User: What chemical problem does this site on the DUF7888 domain-containing protein from Agaricineae pose for a minibinder?

The target is: MSSRISAANALPVGDGWVDPKGVTVTAKPGGGGGLDPGLIADIVNIIKDIIDAIGKDDDNRGQFTKTLVSKMFASYPEYNWVCCHTAHSYRWDGQEGVDWAHDHEEFDIVIGGTIGYEIYWAGSGIFALHGDGGFENWAYIGSVSAKSEDGRLIMFSTP

The starting binder is: QKDKNFKVKLEVNGKKVEITSEKQLRKLLIKLMDQSGMKPTPEYQKTMSEALKLFVDYVKKKMQ

Backbone model:
Amino acid sequence: MSSRISAANALPVGDGWVDPKGVTVTAKPGGGGGLDPGLIADIVNIIKDIIDAIGKDDDNRGQFTKTLVSKMFASYPEYNWVCCHTAHSYRWDGQEGVDWAHDHEEFDIVIGGTIGYEIYWAGSGIFALHGDGGFENWAYIGSVSAKSEDGRLIMFSTP
Amino acid sequence: QKDKNFKVKLEVNGKKVEITSEKQLRKLLIKLMDQSGMKPTPEYQKTMSEALKLFVDYVKKKMQ
Repeated sequence: MSSRISAANALPVGDGWVDPKGVTVTAKPGGGGGLDPGLIADIVNIIKDIIDAIGKDDDNRGQFTKTLVSKMFASYPEYNWVCCHTAHSYRWDGQEGVDWAHDHEEFDIVIGGTIGYEIYWAGSGIFALHGDGGFENWAYIGSVSAKSEDGRLIMFSTP
Repeated sequence: QKDKNFKVKLEVNGKKVEITSEKQLRKLLIKLMDQSGMKPTPEYQKTMSEALKLFVDYVKKKMQ
């Protein structure tokens, strides 16, 4: 169902947006909020599974970011999810560790080392991309109530 | 409601919207944030104000 979105008219392809309509929601785990060890373990395991599946190649970064936020949303659809490598800022509503949280992960998908991404999960709030865009640098999924024309300033509502 | 130096294009709920004043922008953002379902606590009011500032500052930076 996409009648409310009509989003096909709005923004450039590759601006980081992953449509939650294409994601099959799985059974929700028992509900912790914010910073949850089970959720962190799921992030780590999902990252490992994605790397094992797609292999080490800088050209796979876009597939990696999209797949990560899609899989996390499938398991935790009560949050919006952002994965971002480049410069950014944000203001998430509520208390860190309770209403939203983040995790820094290093991905072994480039030659000569790792590449770091910040991973956020949150209810409502605002995220702004300041650095380079494109799926290789960020992906996000969730309930978006507003975004700027360039697609870099995103307002999330609680899913 | 006109400010010649202020022009913002947003996508709101899938529709393109042009905002021509900072006052208009702030009203829209407050309305959208209020629809988020967050409680009207002092903590929410502070984070709402900070989020609004971030959004407005980003827009002003892009207009420069």

Expert: The site spans strands and loops that mix hydrophobic side chains with acidic and basic ones, so a binder has to cover greasy surface without burying unpaired charges. All structures and outcomes here are computed, and none has been measured. The starting binder, our initial parent sequence, has no reliable predicted placement on the target.

User: Would K4P/N5G/L54F help or hurt the interaction?

Expert: Help, greatly, in the prediction. The binder now docks, with F54 in its second helix lying against target S89, R91, I126 and A128. Its loop residues P4 and G5 make no lasting contact, so the broad aromatic ring is the likeliest cause, though the edits are not separated. This becomes the parent sequence.

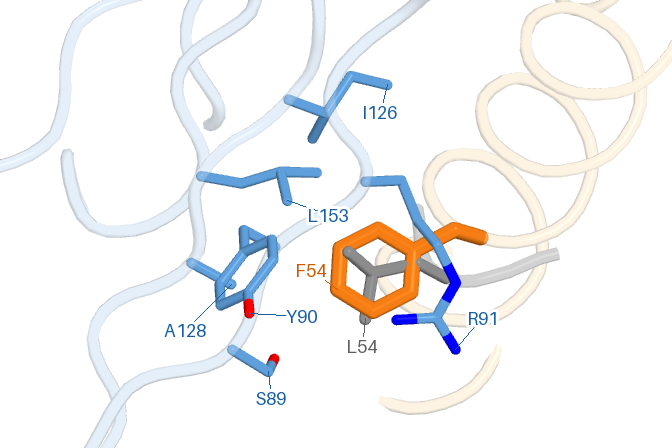
L54F near target S89, R91, I126 and A128, with the old side chain gray, the new one orange and target residues blue. Throughout, dashed lines are the polar contacts of just the one model drawn; the text goes by what most predictions agree on, which may be fewer bonds.

User: Can F54L/Y58I/V59A be regarded as beneficial?

Expert: No, it is predicted to be very detrimental, with no dependable pose. Besides F54, the binder gives up Y58, which rests on target A128 and L153, and V59, which grazes L153. Smaller side chains probably leave this hydrophobic patch underfilled.

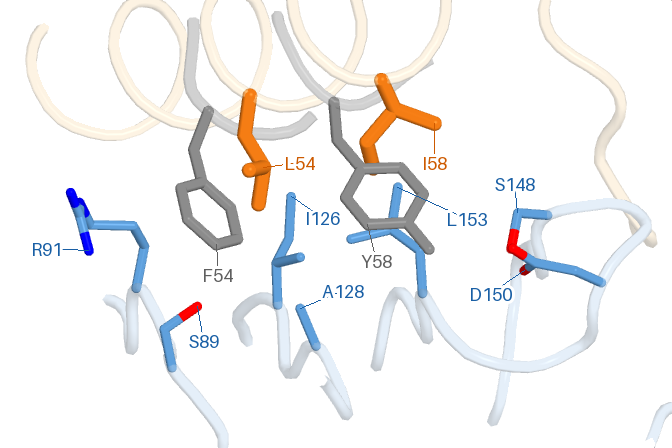
F54L/Y58I laid onto the parent's pose, near target I126, A128 and L153.

User: Is Y44E/F54V/F55M a downgrade from the parent sequence?

Expert: Yes, a large predicted downgrade, and docking becomes uncertain. Binder F55 normally covers target I126, L153 and M155, so two rings leave the hydrophobic patch together. Y44E also puts an acid where tyrosine meets target D93, G94 and D99, which may add repulsion.

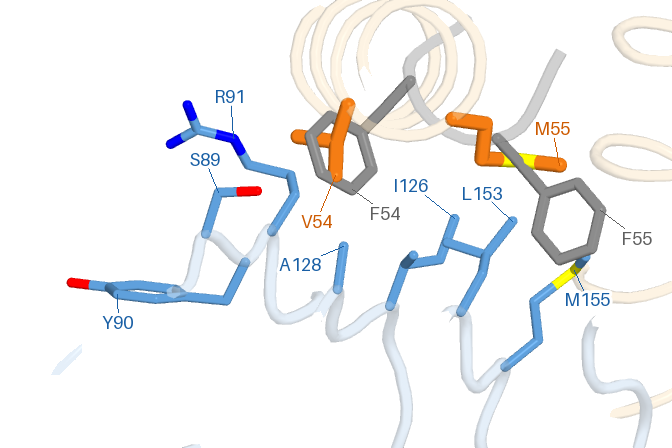
F54V/F55M near target I126, L153 and M155.

User: Does P4K/M38N/F54L cost us anything?

Expert: Yes, much of the predicted binding is lost, along with a clear pose. Binder P4 has no stable contact, and M38 only brushes target D93, S124 and T158. That makes the missing F54 ring the leading suspect.

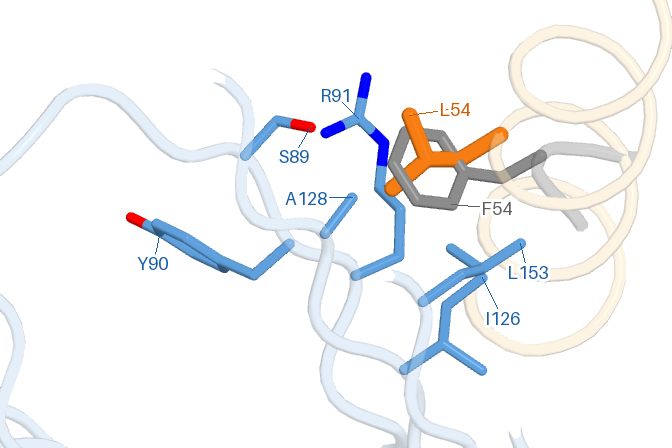
F54L near target R91, I126 and A128.

User: Would K7L/E43A/A51D help or hurt?

Expert: Neither, really, in the model, so the parent sequence stays. Binder L7 makes no lasting contact, and A43 meets target G94 as the glutamate does. D51 keeps alanine's contact with target I126 and adds a salt bridge to R91, but sits near the like charge of D93. Binder T47 also loses its hydrogen bond to the target G94 backbone, so gains and losses may cancel.

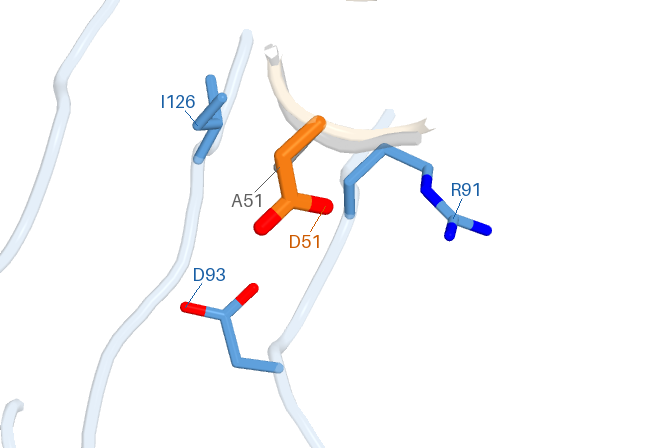
A51D among target R91, D93 and I126.

User: Is L10D/Y44F/K62W beneficial for engaging the target?

Expert: No, it is computed to be strongly detrimental, leaving no settled pose. Y44F removes a hydroxyl near target D93 and D99. Binder L10 lightly touches target K147 and S148, and K62 skims D150. Aspartate at 10 might destabilize the binder's first strand, but the contacts identify no single cause.

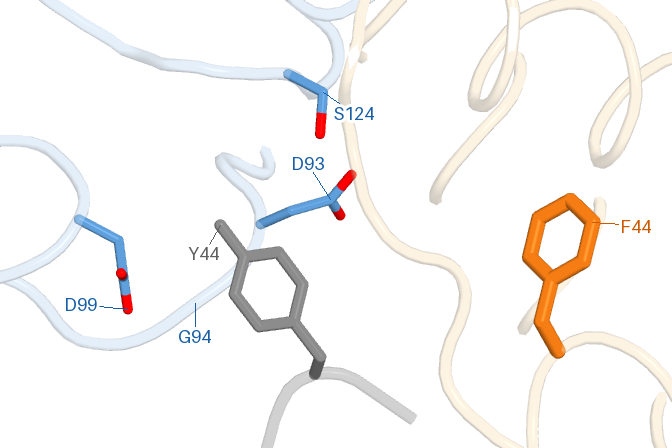
Y44F laid onto the parent's pose, near target D93, G94 and D99.

User: Should V12Q/E43L/A51V count as a downgrade?

Expert: Yes, a steep one in the prediction, with no trustworthy placement. Binder A51 sits against target I126, where a branched valine may fit poorly even though aspartate is tolerated. V12 only grazes target S145 and A146, and E43 meets G94, so the explanation is tentative.

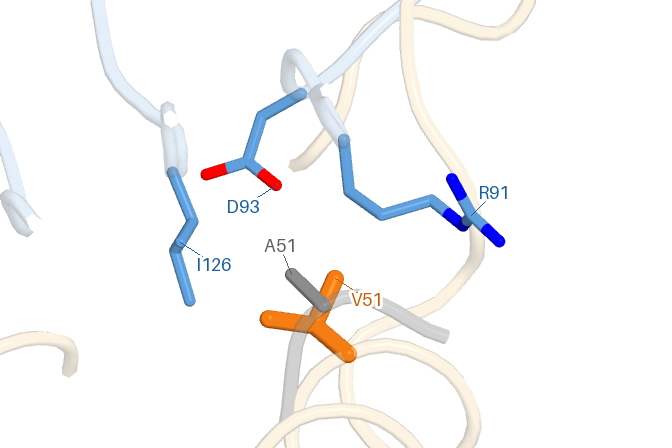
A51V laid onto the parent's pose, near target R91, D93 and I126.

User: Do we lose binding with M38I/E43T/F54L?

Expert: Yes, predicted binding drops sharply and the pose is unresolved. Binder M38 and E43 make only modest contacts with target loops, while leucine at 54 again probably cannot span the surface from target S89 to A128.

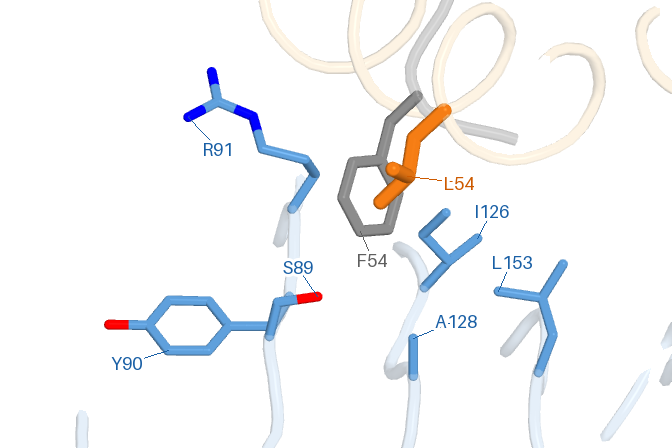
F54L near target S89, R91, I126 and A128.

User: Would N13E/E43K/A51N help or hurt?

Expert: Neither, by the prediction, and it is not carried forward. Binder E13 keeps the hydrogen bond to target S145, which joins backbone to backbone and so needs no particular side chain. K43 meets target Q95 instead of G94. N51 trades contact with target I126 for hydrogen bonds to D93 and the R91 backbone, apparently an even exchange.

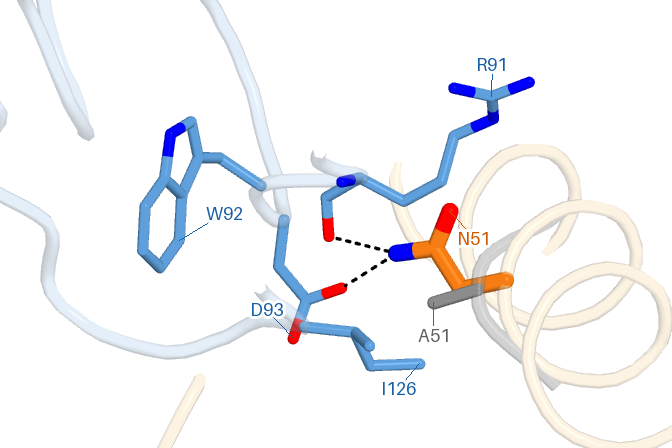
A51N near target R91, W92 and D93.

User: Can we regard L10Y/Y44N/T47R as beneficial?

Expert: No, the modelled effect is severely detrimental, and docking is no longer reliable. Binder T47 nestles against target D93 and hydrogen-bonds to the G94 backbone, a spot where arginine may be too long. N44 has less reach than tyrosine, and Y10 adds bulk near target K147 and S148. Any of these could contribute.

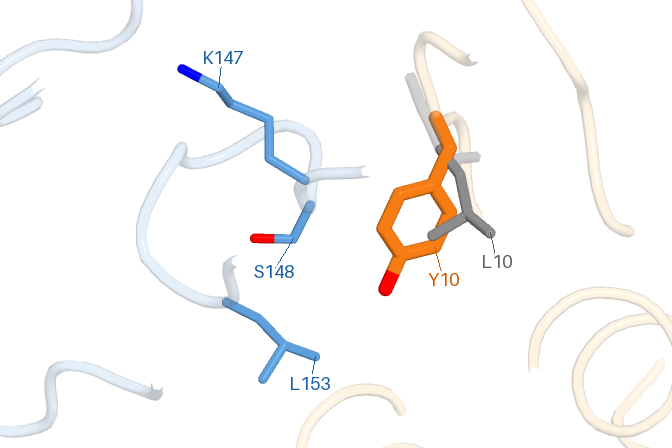
L10Y near target K147, S148 and L153.

User: Is K2N/K7L/Y44R a downgrade?

Expert: No, a predicted upgrade. Where binder Y44 lies against target D93, G94 and D99, R44 forms a salt bridge with D93, and binder M38 gains contact with target G123. Neither N2 nor L7 holds a contact, so a positive charge meeting an acidic loop is the plausible, though unisolated, explanation. This becomes the parent sequence.

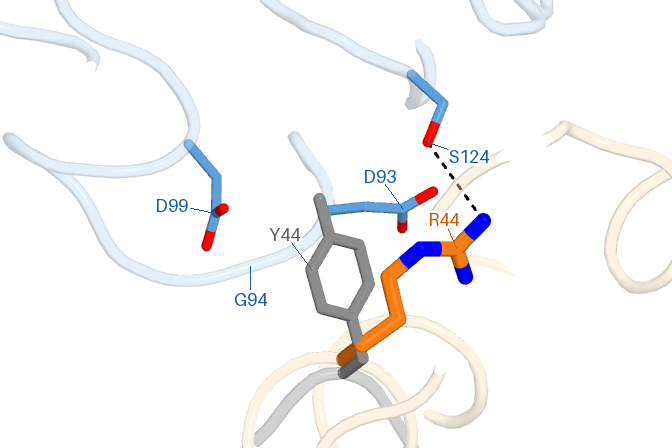
Y44R near target D93, G94 and D99.

User: Does M38N/E43I/F54L cost anything?

Expert: Yes, a great deal of predicted binding, although a pose survives. Binder L54 touches target Y90 and R91 but lacks the ring's contacts with S89, I126 and A128. N38 swaps contact with target D99 and G123 for hydrogen bonds to D93 and S124, while I43 rests on G94. Binder S36 loses its hydrogen bonds to target T158. The new polar contacts seem not to repay these losses.

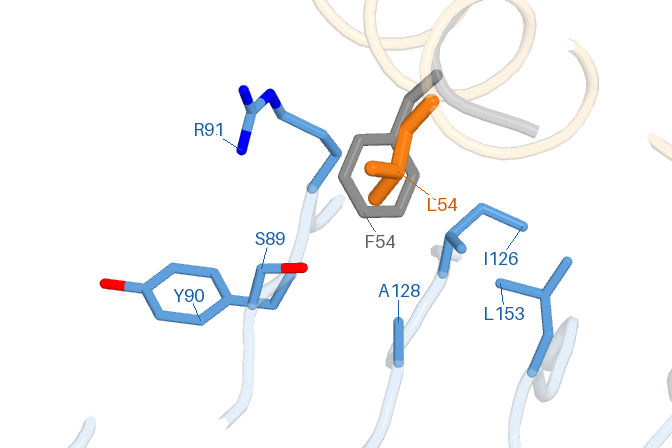
F54L near target Y90, R91, I126 and A128.

User: Would E11Q/S36T/G37K help or hurt?

Expert: Hurt, badly, in the model, with no convincing pose. Binder E11 pairs backbones with target K147 and lies against it, so its charge may matter. The binder's S36 lies on target S157 and bonds to T158, which G37 skims. Added branching and the loss of a flexible glycine could distort that loop.

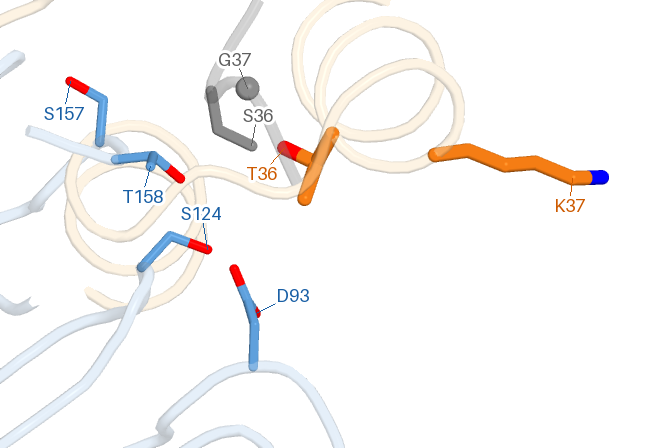
S36T/G37K laid onto the parent's pose, near target S157 and T158.

User: Is M38S/T47I/F54V beneficial?

Expert: No, it is predicted to be highly detrimental, and the binder finds no firm placement. The edits shorten binder M38, which reaches target D99 and G123, remove the hydroxyl of T47 beside target G94, and shrink F54. Three contact points probably weaken at once.

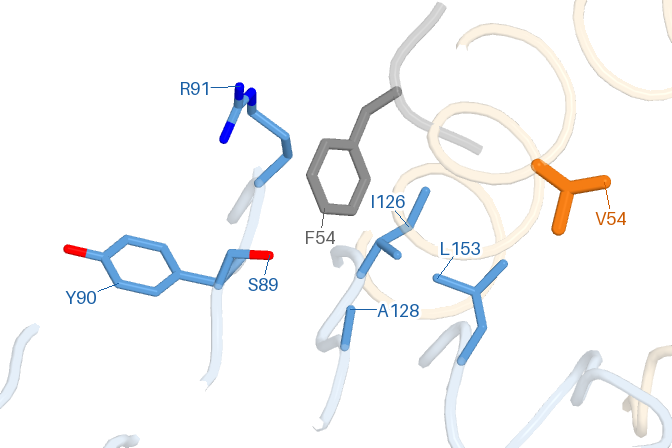
F54V laid onto the parent's pose, near target R91, I126 and A128.

User: Should M38N/E43I/A51D be considered a downgrade?

Expert: Yes, a clear predicted downgrade. Binder N38 and I43 lose their hold on the target loops. D51 again bridges to target R91 close to D93, and binder T47 loses its bond to G94. Still, the drop is milder than with M38N/E43I/F54L, which supports the value of F54.

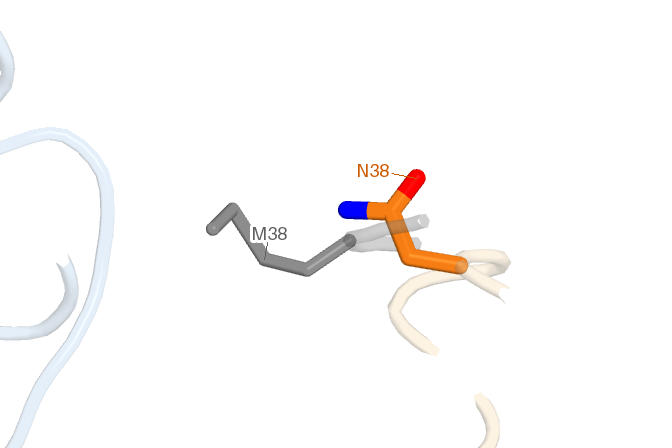
M38N with the parent laid onto the new pose, and no target residue close enough to draw.

User: Does G37Y/Q45E/K62N cost us binding?

Expert: Yes, heavily in the prediction, and no pose is secure. Binder G37 just grazes target T158, K62 skims target D150, and Q45 has no lasting contact, so the contacts explain little. As with G37K, the loop may need its glycine.

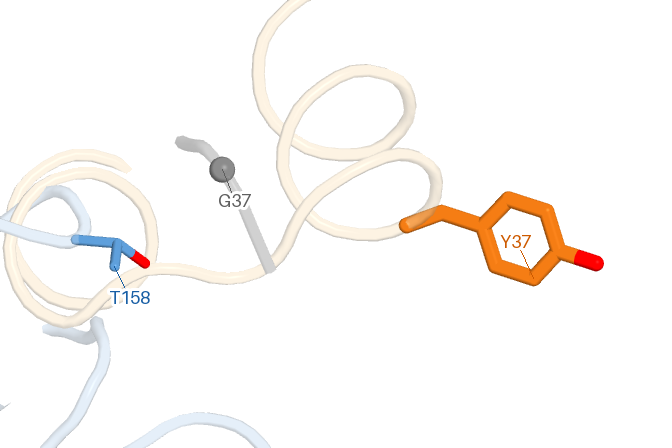
G37Y laid onto the parent's pose, near target T158.

User: Would E43L/R44Q/F55Y help or hurt?

Expert: Hurt, by a wide predicted margin, and the binder shifts. Its Q44 cannot form the salt bridge to target D93, and L43 loses a faint contact with G94. Y55 keeps target L153 but leaves I126 and M155, hydrogen-bonding to S148 and D150 instead. The hydroxyl may draw the ring away from the hydrophobic patch.

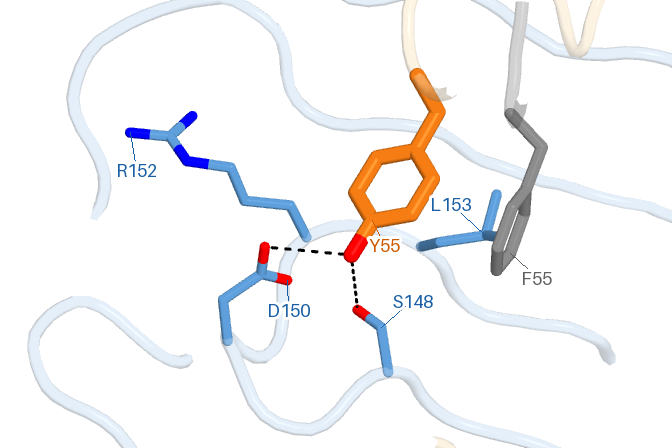
F55Y with the parent laid onto the new pose, near target S148, D150, R152 and L153.

User: Which design comes out best, and what does this target want?

Expert: The best carries K2N/K4P/N5G/K7L/Y44R/L54F, with a confidently modelled interface and far better predicted binding than the start.

Its sequence is: QNDPGFLVKLEVNGKKVEITSEKQLRKLLIKLMDQSGMKPTPERQKTMSEALKFFVDYVKKKMQ

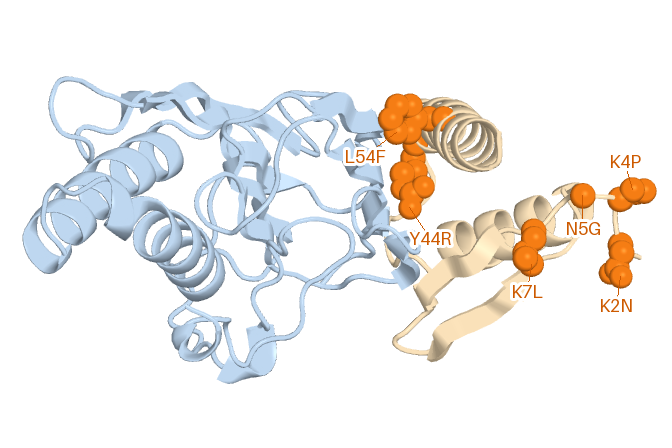
The final complex, with the target pale blue, the binder pale orange and side chains that differ from the start as orange spheres.

The predictions favor an aromatic cluster on the binder's second helix: F54 across target S89, R91, I126 and A128, F55 on I126, L153 and M155, and Y58 on A128 and L153. Hydrophobic L32 and M33 from the first helix also cover target M155. At the acidic target loop, they favor arginine at binder 44 against D93 and threonine at 47 bonding to G94. Binder K9, E11 and N13 pair backbones with target E149, K147 and S145, while the binder's S36–G37–M38 loop holds target T158, D99 and G123.

Binder position 51 accepts alanine, aspartate or asparagine, and 43 tolerates alanine or lysine, with no predicted gain. The predictions argue most consistently against shrinking F54. More tentatively, since edits always come in groups, they disfavor replacing G37, M38 or T47, adding a hydroxyl at 55, and putting an acid or a neutral amide at 44.